Scientist: The target is a thioredoxin family protein from Synechococcales: MAALPPLTLFSREGCCLCAGLADRLAALPLPPQLQVVDIDTDPALKARYDLEVPVLAVGRSSGLIELPRVPPRLRGDGLERWLGKALAALSPPPA

The starting design is a 64-residue minibinder: PSEESKRILEEAIEFHRRLLAAAKSDEARFKYKWAIRQFQIAIESDEPEESTEEFVAMVTKQAL

How does it sit?

Colleague: Its second helix lays F30, W34 and R37 against the target's D50 to V53 stretch, while Q38 and I41 reach target R69. The following loop and third helix meet target P71 to L74 and C15 to L17. All structures and outcomes here are computed predictions, with no laboratory measurement behind them.

Scientist: Binder W34 rests against target L17 and L51 and hydrogen-bonds to the V53 backbone. Is W to Y at position 34 positive, negative or null for predicted affinity?

Colleague: Positive, most likely, so this variant becomes the incumbent, the design that later swaps build on. Tyrosine keeps those contacts and adds packing against V53, which may help, though contacts with target R12 and C15 are lost elsewhere.

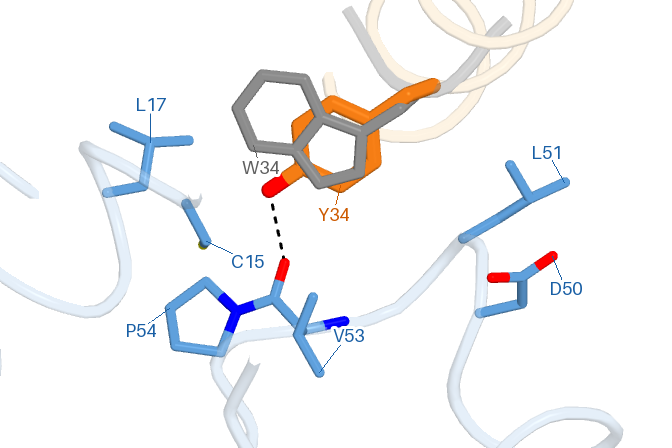
W to Y at position 34, old side chain gray and new orange, with target residues including L17, L51 and V53 in blue. The close-ups each come from a single predicted structure, whose polar contacts are dashed; a bond that most other predictions lack is treated as absent in the text.

Scientist: Binder F55 lies against target P72. Is F to Y at position 55 predicted to improve on the incumbent?

Colleague: No, roughly equal, so it is not kept. Tyrosine meets the same proline, suggesting that the ring makes the contact and the hydroxyl adds little.

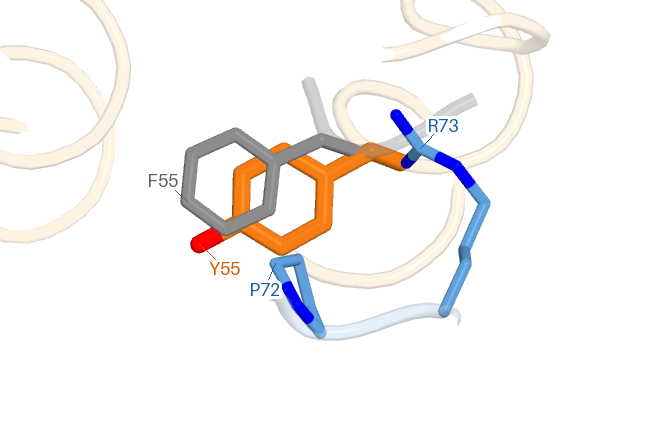
F to Y at position 55, beside target P72 and R73.

Scientist: Binder Y34 contacts target L17, L51 and V53, while E47 has no steady partner. Would Y to D at position 34 with E to W at position 47 make a stronger or weaker candidate?

Colleague: Far weaker, the prediction suggests. The variant cannot be placed reliably. Putting a charge against two leucines is a plausible cause, but the swaps are not separated here.

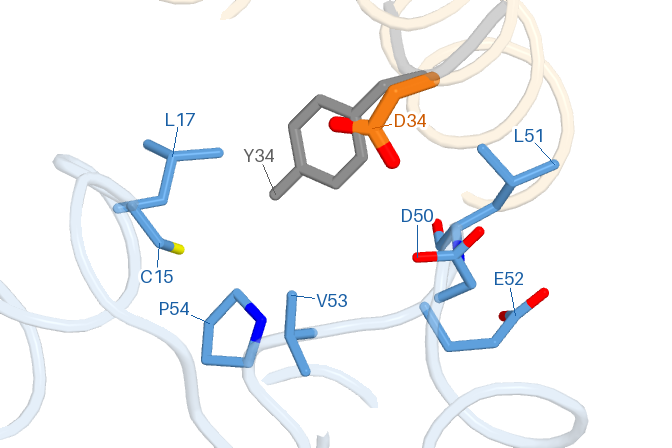
Y to D at position 34, overlaid on the earlier pose near target L17, L51 and V53.

Scientist: Binder F30 touches target D50 and L51, R37 touches L51 and salt-bridges to E52, and V59 grazes L17. Do F to W at position 30, R to S at position 37 and V to E at position 59 tighten or loosen the modelled complex?

Colleague: They loosen it greatly, leaving no dependable arrangement. Added bulk, a lost salt bridge or a charge near leucine could each contribute.

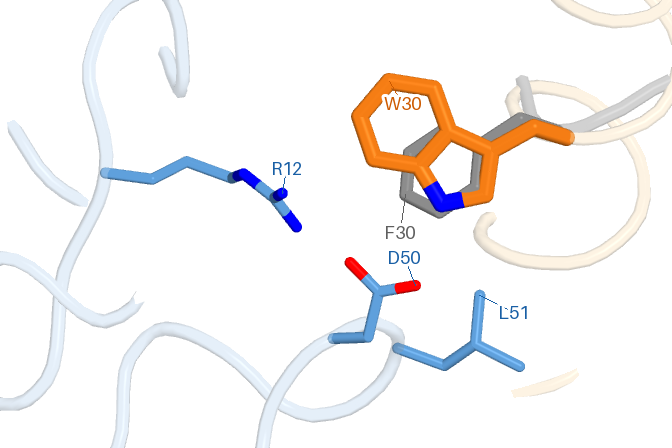
F to W at position 30, overlaid on the earlier pose near target R12, D50 and L51.

Scientist: Binder S51 touches target R73. How does S to D at position 51 rate for predicted affinity?

Colleague: Null, most likely, and the incumbent stays. Aspartate adds a salt bridge to R73, but the attraction may only repay the cost of pulling water from both charges.

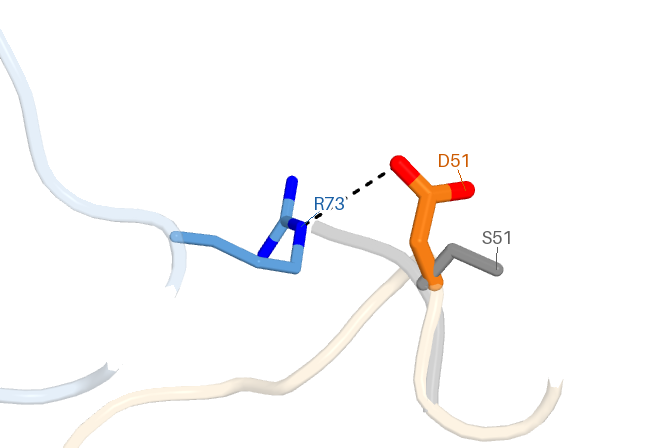
S to D at position 51 beside target R73, with the old binder overlaid on the new pose.

Scientist: Binder Y34 holds target L17, L51 and V53, I41 meets R69, and M58 meets L17 and P72. Is a variant with Y to F at position 34, I to Y at position 41 and M to Y at position 58 a predicted improvement?

Colleague: No, a large step backward, with no trustworthy placement. Phenylalanine cannot make the side-chain hydrogen bond to V53, and the new tyrosines may crowd the interface. No single swap can be blamed.

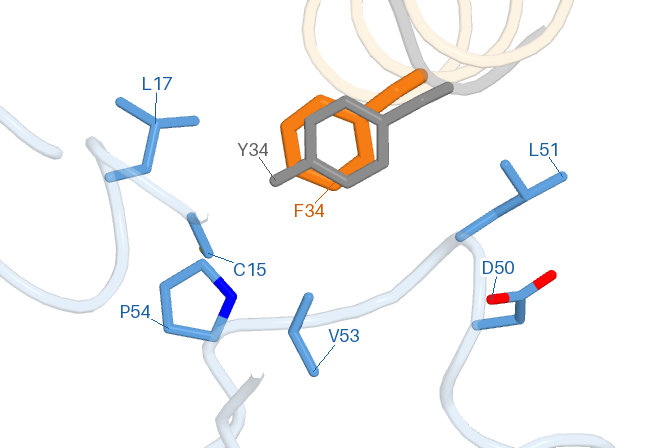
Y to F at position 34, near target L17, L51 and V53.

Scientist: Binder Q62 sits against target C16. Would Q to L at position 62 be expected to bind more strongly or more weakly?

Colleague: Neither; it seems equivalent, so glutamine stays. Leucine touches both C16 and L17, so this spot apparently tolerates a nonpolar side chain of similar size.

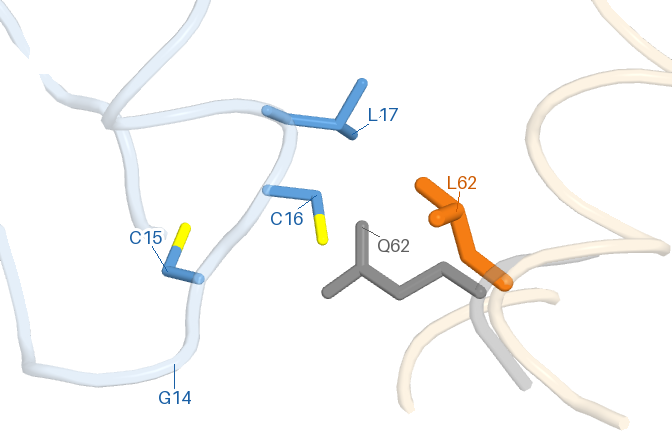
Q to L at position 62, beside target G14 to L17.

Scientist: Binder F30 leans on target D50 and L51, and E47 still lacks a steady partner. Do F to H at position 30 and E to I at position 47 tighten or loosen the modelled complex?

Colleague: They tighten it, and both carry forward. Histidine keeps the packing and hydrogen-bonds to D50, while isoleucine reaches target P72. Either could explain the gain. Elsewhere, binder V59 settles against target L17, while target R69 loses its bond to Q38 and lies near the like-charged binder R37.

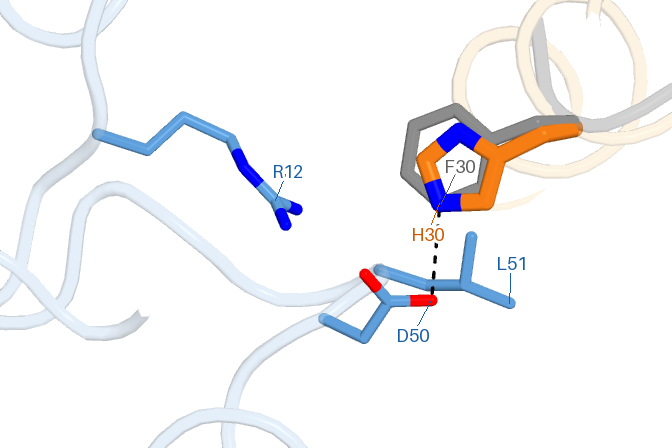
F to H at position 30, near target R12, D50 and L51.

Scientist: Binder E54 touches target R73 and forms a salt bridge with it. Rate E to L at position 54 for predicted affinity.

Colleague: Null, most likely, so glutamate remains. Leucine keeps the packing without the charge pair, which suggests that this bridge contributes little.

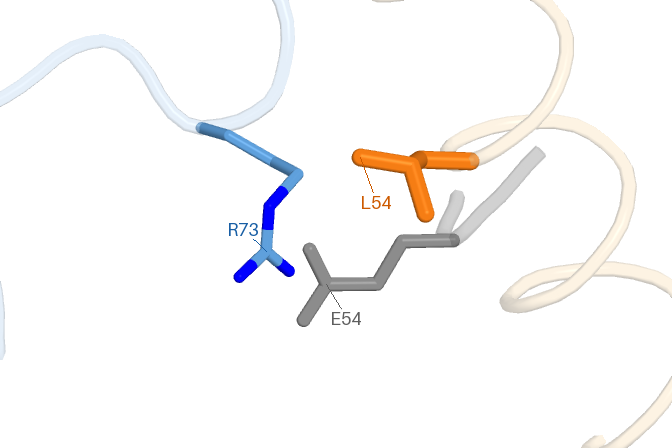
E to L at position 54, beside target R73.

Scientist: Binder S45, in the loop, touches target P71. Is S to V at position 45 predicted to beat the incumbent?

Colleague: No, it falls far behind. Valine meets target R69 and P72, and the binder shifts. Its H30 and K33 leave target L51, and Y34 loses its bond to the V53 backbone. The branched side chain may be incompatible with the earlier seating.

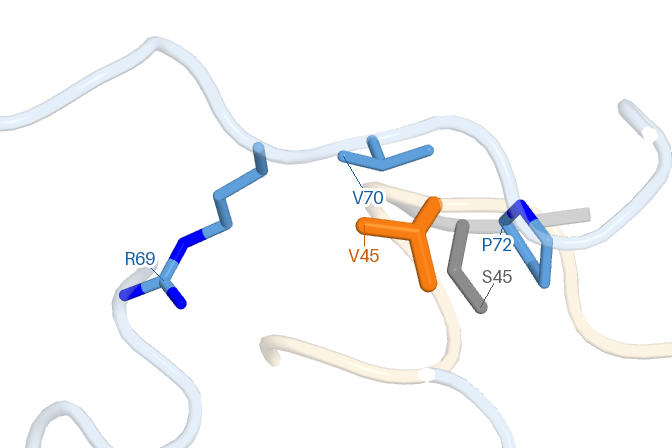
S to V at position 45 near target R69, V70 and P72, with the old binder overlaid on the new pose.

Scientist: Binder V59 rests on target L17. Would V to Y at position 59 give a stronger or weaker candidate?

Colleague: Weaker, by the prediction. Tyrosine only grazes L17. Binder I47 gains target P71, but E54 and Q62 lose their packing against target R73 and C16, respectively. The ring may be too large to sit where valine does.

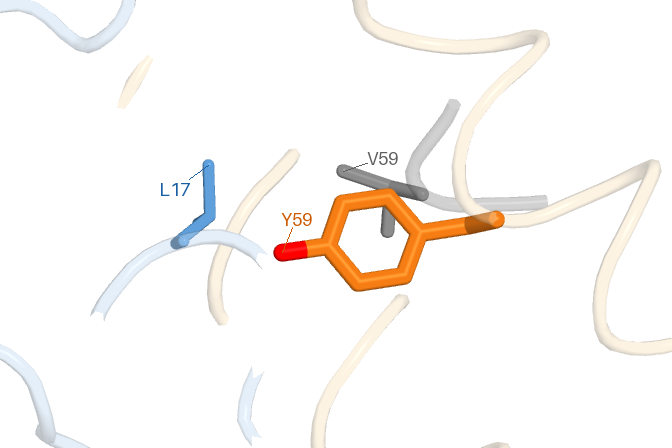
V to Y at position 59, beside target L17.

Scientist: Binder Y34 contacts target L17, L51 and V53, I47 touches P72, and S51 touches R73. What do Y to W at position 34, I to W at position 47 and S to D at position 51 do to the modelled complex?

Colleague: They tighten it, and all three enter the incumbent. W34 retains both leucines and the V53 backbone bond. W47 spreads across target R69 to P72, and binder D51 touches P72 and R73, bonding to the latter's backbone. Binder Q38 also regains target R69. The broad ring at 47 is a tempting explanation, since tryptophan earlier trails tyrosine at 34 and aspartate alone is neutral, but its effect is not isolated.

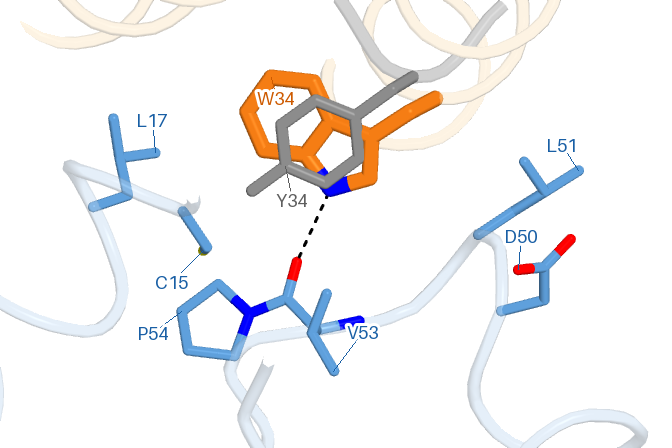
Y to W at position 34, near target L17, L51 and V53.

Scientist: Binder Q38 hydrogen-bonds to target R69 and the L51 backbone, while W47 covers R69 to P72. Rate Q to R at position 38 with W to V at position 47 for predicted affinity.

Colleague: Strongly negative, most likely. Arginine bonds to the target's L51 and E52 backbones and salt-bridges to E52, but the R69 bond is gone, and valine reaches only P71. Those losses probably outweigh the new charge pair.

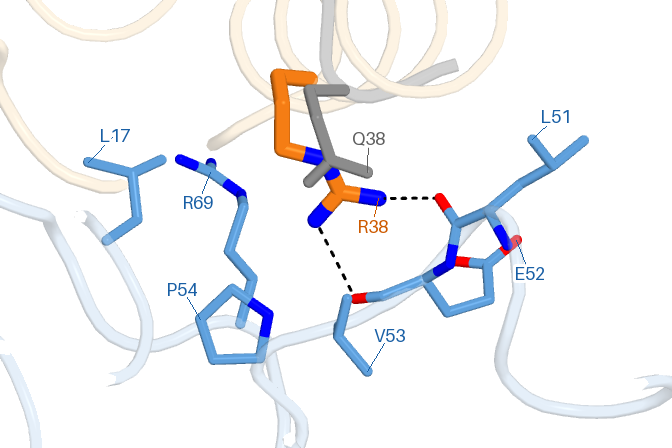
Q to R at position 38, near target L51, E52 and R69.

Scientist: Binder D51 touches target P72 and R73 and bonds to the R73 backbone. Is D to E at position 51 a predicted improvement?

Colleague: No, about level, so aspartate stays. Glutamate preserves those contacts and adds target P71. Either acid seems able to reach the backbone.

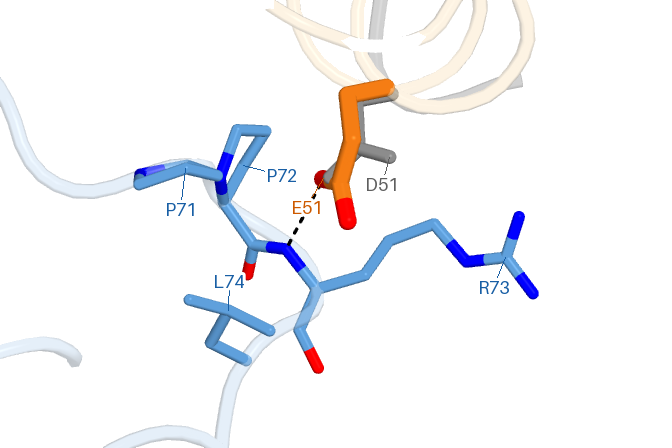
D to E at position 51, beside target P71 to L74.

Scientist: Binder W34 lies against target L17 and L51 and bonds to the V53 backbone. Would W to D at position 34, alone, be stronger or weaker?

Colleague: Much weaker in the prediction, with no credible docking. Aspartate probably fails because it can neither cover the leucines nor donate that hydrogen bond.

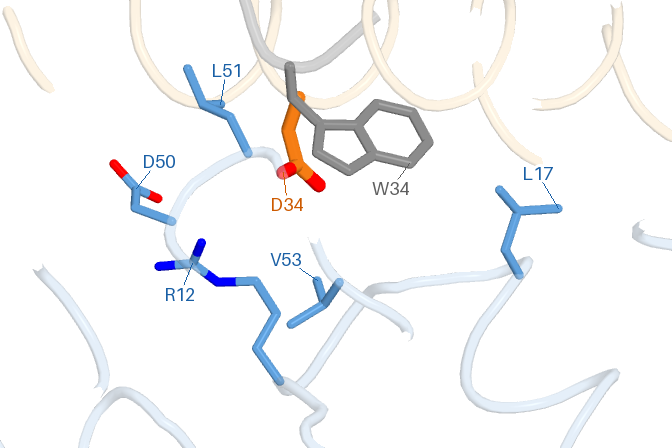
W to D at position 34, near target L17, L51 and V53.

Scientist: Binder L64, at the chain's end, makes no lasting target contact. Does L to Q at position 64 tighten or loosen the modelled complex?

Colleague: It tightens the complex, and the swap is kept. Glutamine has no steady partner either, so the contacts do not explain the gain.

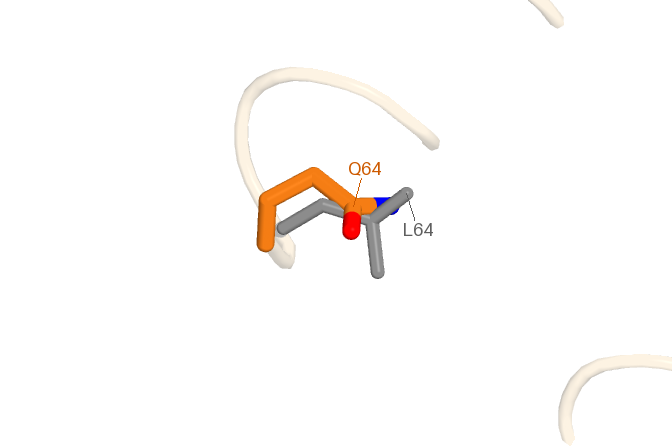
L to Q at position 64, with no target residue close enough to draw.

Scientist: Binder R37 touches target L51 and pairs with E52, D51 contacts P71 to R73, and Q62 contacts C15 to L17. Rate R to K at position 37, D to I at position 51 and Q to D at position 62 together.

Colleague: Negative for predicted affinity, most likely. Lysine keeps the salt bridge, and aspartate keeps backbone bonds to target C16 and L17. Isoleucine touches only P72. Losing the R73 backbone bond may matter, though any of the swaps could contribute.

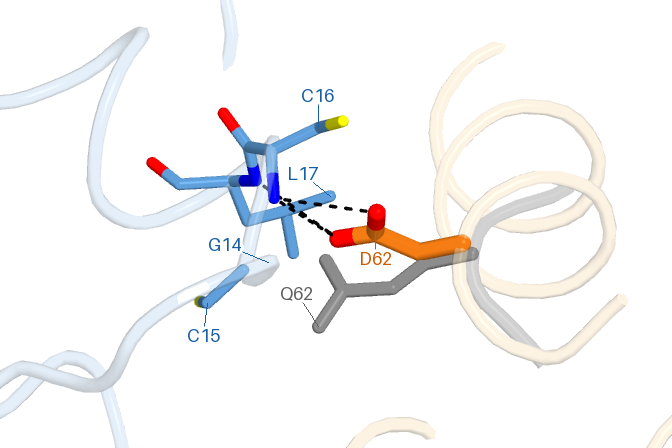
Q to D at position 62, beside target G14 to L17.

Scientist: Binder Q38 bonds to target R69 and the L51 backbone, and D51 lies along target P71 to R73. Is Q to K at position 38 with D to G at position 51 predicted to improve on the incumbent?

Colleague: No, a long step backward, and its placement is uncertain. Lysine may repel target R69, while glycine removes side-chain contacts and may destabilize the third helix.

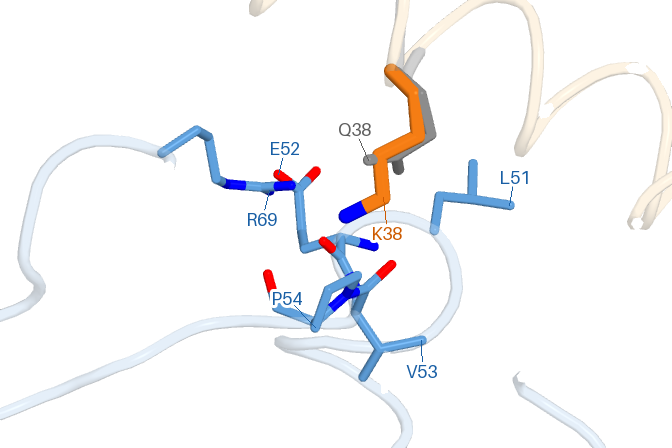
Q to K at position 38, overlaid on the earlier pose near target L51, E52 and R69.

Scientist: Which design comes out best overall?

Colleague: The incumbent, predicted to be far better than the start: PSEESKRILEEAIEFHRRLLAAAKSDEARHKYKWAIRQFQIAIESDWPEEDTEEFVAMVTKQAQ

It carries H30, W47, D51 and Q64, with position 34 back at its original tryptophan.

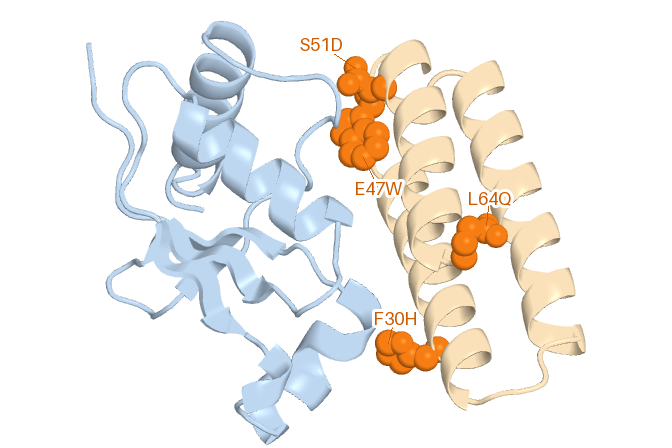
The final complex, target pale blue and binder pale orange, with side chains that differ from the start as orange spheres.

Scientist: What does this target want from a binder?

Colleague: The predictions favor an aromatic hydrogen-bond donor at binder position 34, tryptophan or tyrosine, covering target L17 and L51 and reaching the V53 backbone. Around it, binder H30 bonds to target D50, R37 pairs with E52, and neutral Q38 links the L51 backbone with R69. Along the target's R69 to R73 loop, the favored combination has a broad ring at binder position 47 and an acid at 51, though these gains come only in grouped swaps. Binder F55 and M58 supply nonpolar packing against target P72, and position 62 accepts glutamine or leucine.

The predictions disfavor aspartate at 34, valine at 45 and tyrosine at 59. Both variants with a positive charge at 38 also fare badly, though each carries another swap. Side-chain salt bridges to target R73 seem to offer little by themselves.